# Fitting a helical minibinder to a bacterial TIR domain protein

How can a small protein cover exposed aromatic and aliphatic side chains while also accommodating nearby lysines, arginines and carboxylates? That is the problem posed by this largely helical site on a Toll/interleukin-1 receptor (TIR) domain-containing protein from Pseudomonadota. All structures and binding outcomes here are computed predictions, not measurements.

Target sequence: MSKEIFISHAVKDKALADAFVDLMVTAMGISADDIFCSSLEGMGIPSGADFVDHIKAAIQSPKAVVALITPNYLASQFCLCELGATWAMSHSLFPLLVKPLTFEDVKGVLTGAQLTEINSATRLSELRDQLNSTLGLTGKNTARWESKRDVFLKGLPKILKKLPSHQQVSAAAHAKVVSDLDDARQYIADQEADLEEKKDLITKLEKAKDKNEVAAIKRAYAVEADQLDQLETDLGLQLENLPKHVSYVACKEIGLQQRVKIDNFKDADLAEGLERAAGQQLIEIDDSGFCTLNSSHPLVKKMFKPLRVLKKFIDTASSETHEDFETEHETTLSLGNSDYWAIRLDNRLHRMSF

Starting minibinder, 88 residues in four helices: DDEEFRSLFIRIAKMVPGYNINKFLQVFQKFFMAMMQGDYDGMDALIDEALSLGDFSDEELELVEKFHELMKAKMKKRMEEFERRRRR

Each design is made from, and compared with, the best so far, called the template.

## M33L/L53I

Problem: What do aliphatic swaps in binder helices 2 and 3 achieve?

Solution: M33L/L53I ranks about level with the template and is not kept. Leu33 rests against target Val109, which methionine only grazes, while Ile53 loses a marginal contact with target Gln257. Binder Phe28 also leaves target Phe51, so gains and losses may cancel.

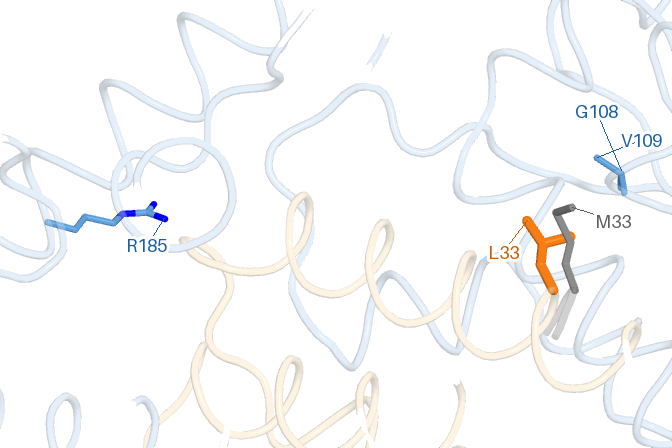
M33L near target Gly108 and Val109, with the old side chain gray, the new one orange and target residues blue. In every panel, a dashed line is a polar contact in that particular model; a bond that most other predictions lack is treated as absent in the text.

## K23E/E49L

Problem: What follows from reversing one charge and removing another?

Solution: K23E/E49L leaves computed binding about the same, and the template stands. Binder positions 23 and 49 lose their hydrogen bonds to the target's Leu293 backbone and Ser295, respectively. The binder shifts and gains packing against target Val109 and Leu110, which may compensate.

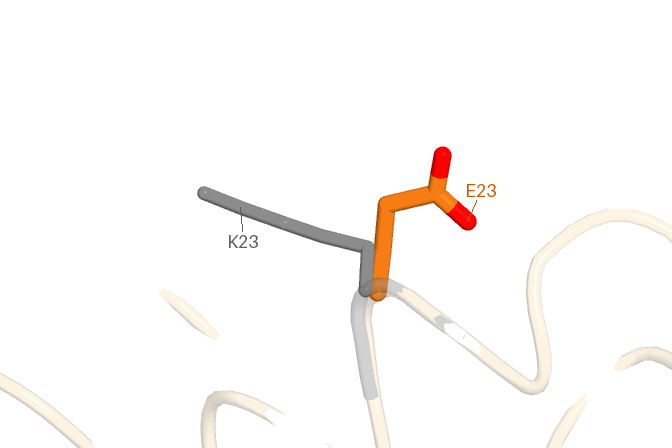
K23E, with the old binder laid onto the new pose and no target residue close enough to draw.

## N22Q/S52A

Problem: Does lengthening an amide and removing a hydroxyl matter?

Solution: N22Q/S52A roughly ties in the prediction and is set aside. Gln22 loses asparagine's hydrogen bond to the backbone of target Gly44. Ala52 settles against target Ile254 and Leu307, suitably nonpolar neighbors for a methyl group.

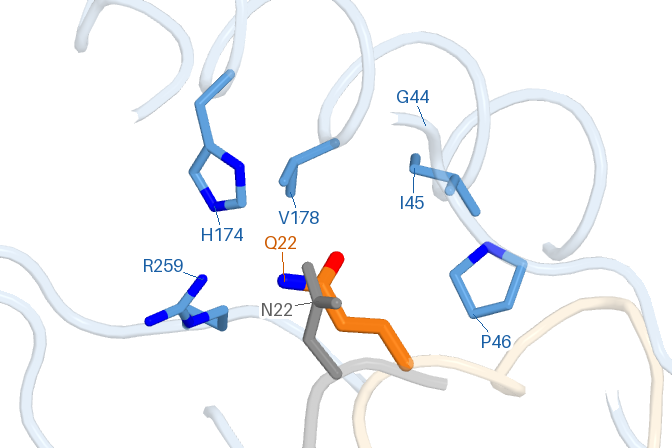
N22Q beside target Gly44, Ile45 and Pro46.

## D2E/A13Q

Problem: How do longer side chains fare in binder helix 1?

Solution: D2E/A13Q is disfavored by the calculation and dropped. In the template, Asp2 lies against target Met89 and Ala13 against target Phe51. Glutamine may crowd that ring, but the mutant cannot be placed reliably and neither mutation is tested alone.

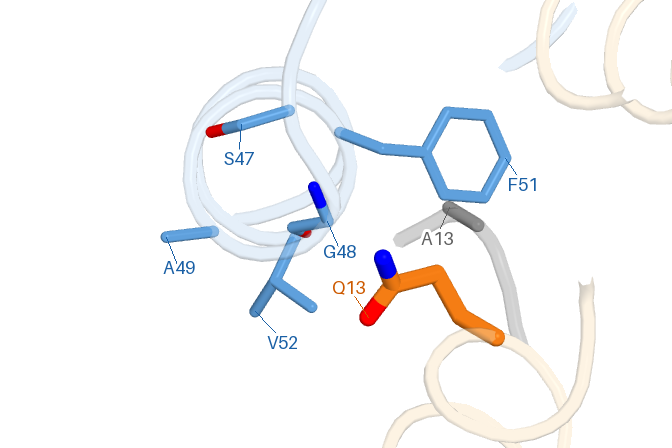
A13Q with target Gly48, Phe51 and Val52.

## I21L/S52A

Problem: What if Ala52 is paired with a differently branched residue in helix 2?

Solution: I21L/S52A makes little difference to the ranking, so the template remains. Binder Ile21 covers target Ile45, Pro46 and Ser47, whereas leucine retains only Ser47. Ala52 makes just glancing contacts, while binder Asp39 gains a salt bridge to target Lys301.

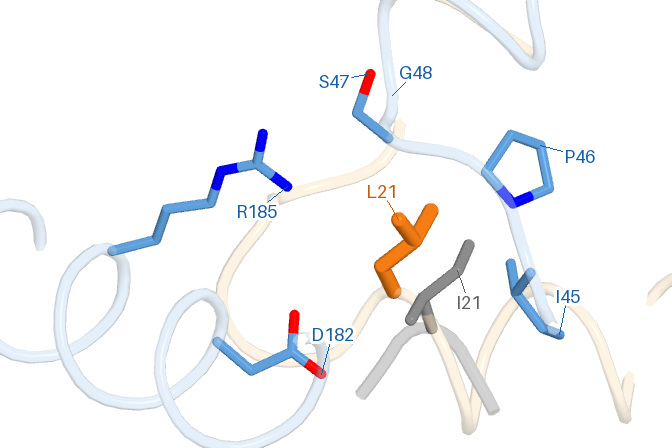
I21L beside target Ile45, Pro46 and Ser47.

## V16G/R78K

Problem: What comes of trimming helix 1 and exchanging basic residues in helix 4?

Solution: With V16G/R78K, predicted binding holds roughly steady, and neither is retained. Binder Val16 has only a faint contact with target Gly48 to lose. Lys78 preserves arginine's packing and hydrogen bond at target Trp87 and also reaches the backbone of target Met89, suggesting that either long donor serves.

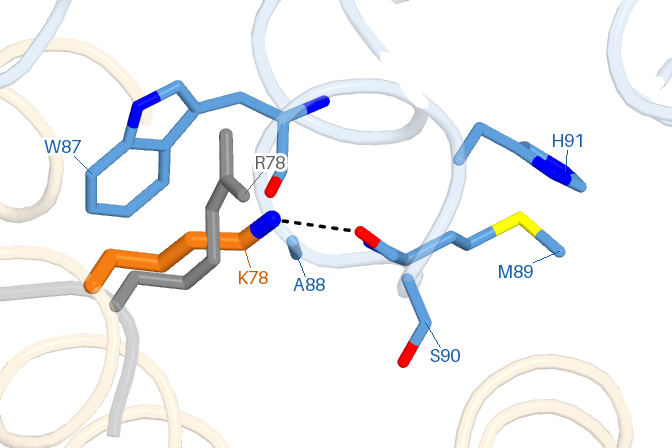
R78K with target Trp87, Ala88 and Met89.

## K14E/P17A

Problem: How does helix 1 respond to reversing a charge and replacing a proline?

Solution: K14E/P17A is predicted to boost binding and becomes the template. Glu14 sits against target Val52, which lysine only brushes. Ala17 meets target Gly48, where proline has no lasting contact. Alanine generally suits helices, and glutamate may suit nearby target Lys56, but their contributions cannot be separated.

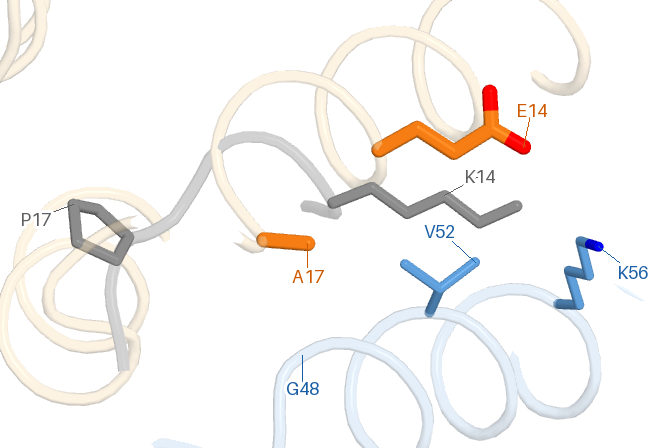
K14E/P17A with target Gly48, Val52 and Lys56.

## R6K/M36Y

Problem: What do a shorter base and a new aromatic ring do?

Solution: R6K/M36Y ranks lower and is discarded. The template's Arg6 hydrogen-bonds to target Ser61 and the Ile59 backbone, while its Met36 nestles among target Leu83, Trp87 and Leu110. Lysine might lose those bonds, or rigid tyrosine might fit poorly, but there is no dependable pose to check.

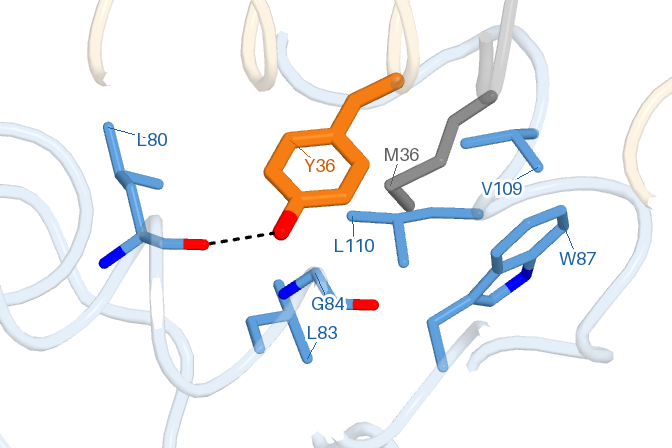
M36Y among target Leu83, Trp87 and Leu110.

## D39G/K74E

Problem: What is the effect of a loop glycine and an acid in helix 4?

Solution: D39G/K74E comes out behind in the prediction, leaving the template unchanged. Binder Asp39 has no consistent target partner, but Lys74 donates a hydrogen bond to the backbone of target Ala88. Glutamate cannot do so, and glycine may loosen the loop. Both explanations are tentative because the mutant's placement is uncertain.

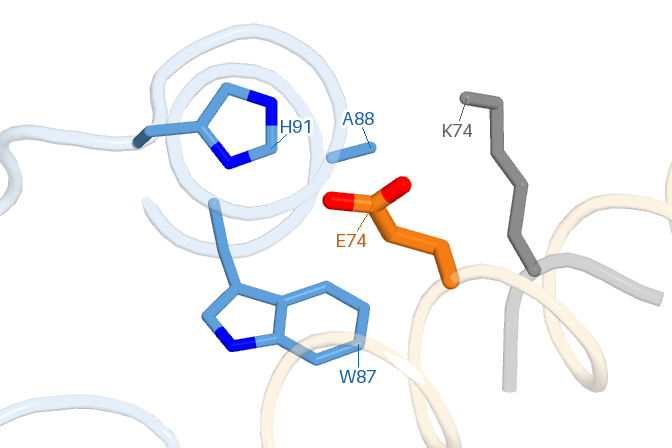
K74E near target Trp87, Ala88 and His91.

## Y19T/M36F

Problem: What happens when a loop loses a ring and helix 2 gains one?

Solution: Computed binding goes down with Y19T/M36F, which is not kept. Thr19 gives up a slight contact with target Gln257. Phe36 retains methionine's partners and adds target Gly84 and Val109, but binder Phe5 and Phe32 leave target Ala85, and binder Phe28 leaves target Phe51. The ring may disturb the surrounding fit.

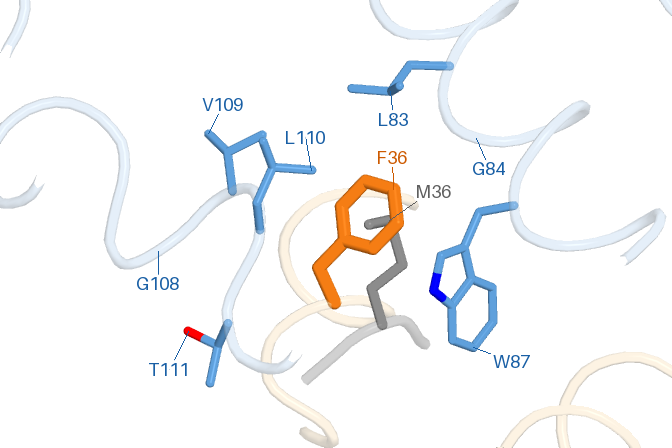
M36F among target Leu83, Gly84, Trp87, Val109 and Leu110.

## D2N/F32I

Problem: How do a neutral amide and a branched aliphatic residue compare with the originals?

Solution: The calculation disfavors D2N/F32I, so the template stays. Asn2 adds a hydrogen bond to the backbone of target Met89. Ile32 keeps target Gly84 but loses Ala85, and binder Phe28 moves from target Phe51 to Cys81. A flat ring may cover the small glycine and alanine better.

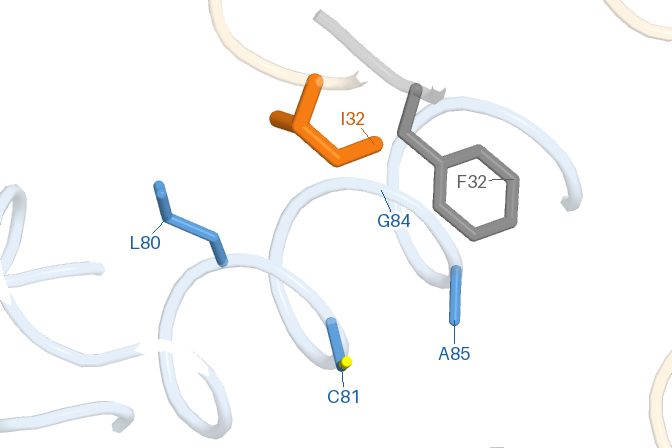
F32I facing target Cys81, Gly84 and Ala85.

## I10P/K23F

Problem: What do proline in helix 1 and phenylalanine in helix 2 change?

Solution: I10P/K23F ranks about the same and is not adopted. In a shifted pose, Pro10 keeps target Ile59 but loses Lys56, and Phe23 finds no stable partner. Proline usually strains a helix, and the contacts do not explain why it is tolerated.

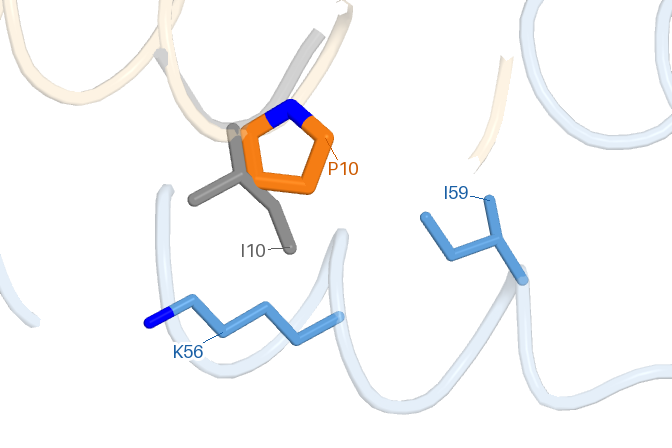
I10P near target Lys56 and Ile59, with the old binder laid onto the new pose.

## I21L/Q26S

Problem: How does Leu21 fare alongside a shorter polar residue in helix 2?

Solution: I21L/Q26S comes out ahead in the prediction and is the new template. Binder position 21 keeps target Phe51 and trades Pro46 for Phe78, while Ser26 only skims target Gln77. Leucine may suit the two rings. However, I21L brings no gain with S52A on the earlier template, so Ser26 or the changed background may matter.

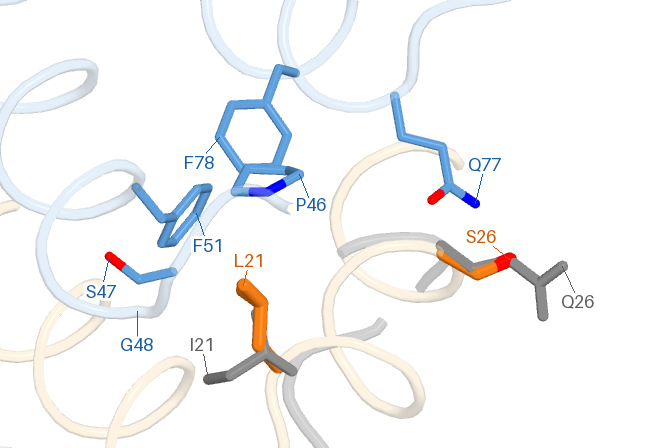
I21L/Q26S near target Phe51, Gln77 and Phe78, with the old binder laid onto the new pose.

## Y19W/L25W

Problem: What does introducing two tryptophans do?

Solution: Y19W/L25W is predicted to diminish binding sharply and is rejected. Binder position 19 still makes no sustained contact. Trp25 keeps leucine's partners, adds target Ile45 and Pro46, and hydrogen-bonds to target Gln77, while binder Met33 loses target Val109. These contacts do not account for so large a drop, though strain from the added bulk is possible.

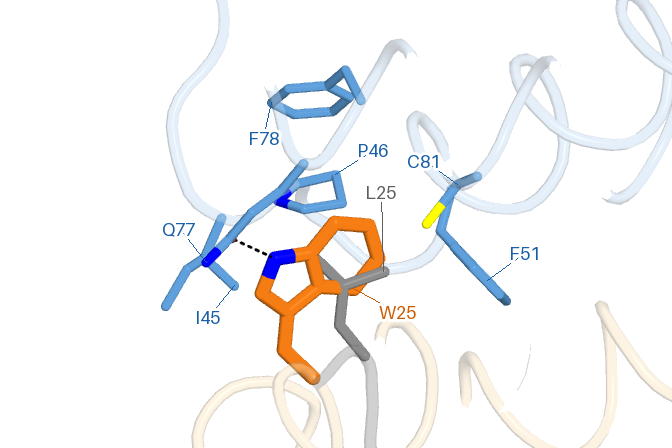
L25W among target Ile45, Pro46, Phe51, Gln77 and Phe78, with the old binder laid onto the new pose.

## F5L/M79F

Problem: What if helix 1 gives up a phenylalanine and helix 4 acquires one?

Solution: F5L/M79F ranks higher and is carried forward. Leu5 keeps target Met89 but releases Ala88. Phe79 reaches target Trp87, whereas methionine has no regular partner, and binder Glu14 forms a salt bridge with target Lys56. Aromatic packing plausibly helps, although neither mutation is isolated.

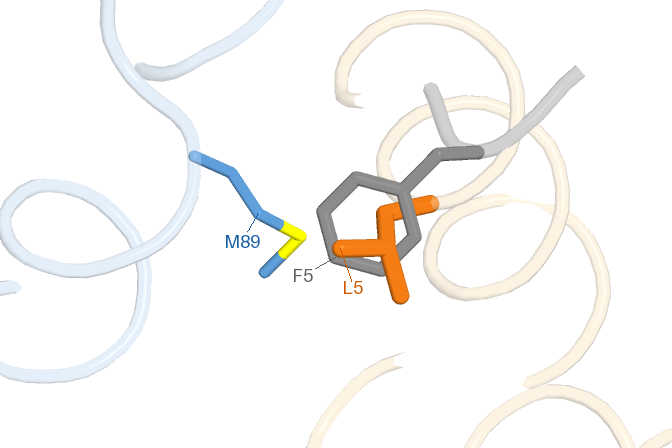
F5L beside target Met89, with the old binder laid onto the new pose.

## F5L/K14E/P17A/I21L/Q26S/M79F

The best design combines these mutations, ranks far higher than the start and has a confidently predicted interface.

Final sequence: DDEELRSLFIRIAEMVAGYNLNKFLSVFQKFFMAMMQGDYDGMDALIDEALSLGDFSDEELELVEKFHELMKAKMKKRFEEFERRRRR

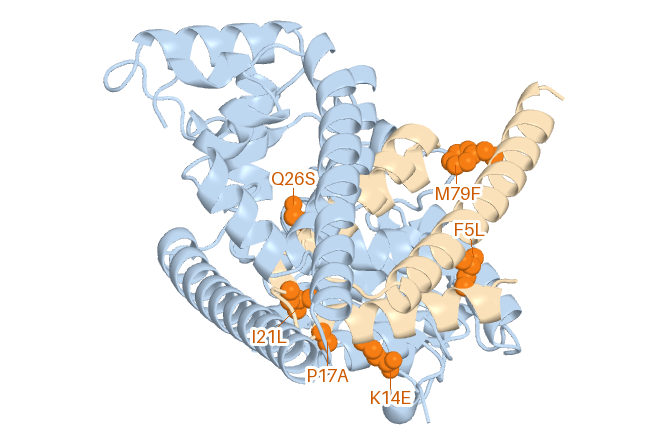
The final complex, with the target pale blue, the binder pale orange and side chains that differ from the start as orange spheres.

## What this target wants

The predictions favor a broad hydrophobic face. Binder Leu5, Phe9 and Ile10 cover target Ile55, Ile59 and Met89. Binder Leu21, Leu25 and Phe28 gather around target Phe51, with small alanines at binder positions 13 and 17 nearby. Binder Phe32 lays a ring over target Gly84 and Ala85, while flexible Met36 and aromatic Phe79 engage target Trp87.

Around this face, the favored design supplies polar partners. Binder Arg6, Lys74 and Arg78 donate hydrogen bonds to the target backbone, with lysine also tolerated at 78. Binder Glu14, Asp48, Asp55 and Asp58 pair with target Lys56, Arg308, Lys311 and Lys312, respectively.

Because the mutations come in pairs, cautions about single positions remain inferences. The predictions argue against glutamine at binder position 13, tryptophan at 25, isoleucine at 32, aromatic rings at 36 and an acid at 74. They appear to favor side chains that preserve their neighbors' fit over ones that simply touch more of the target.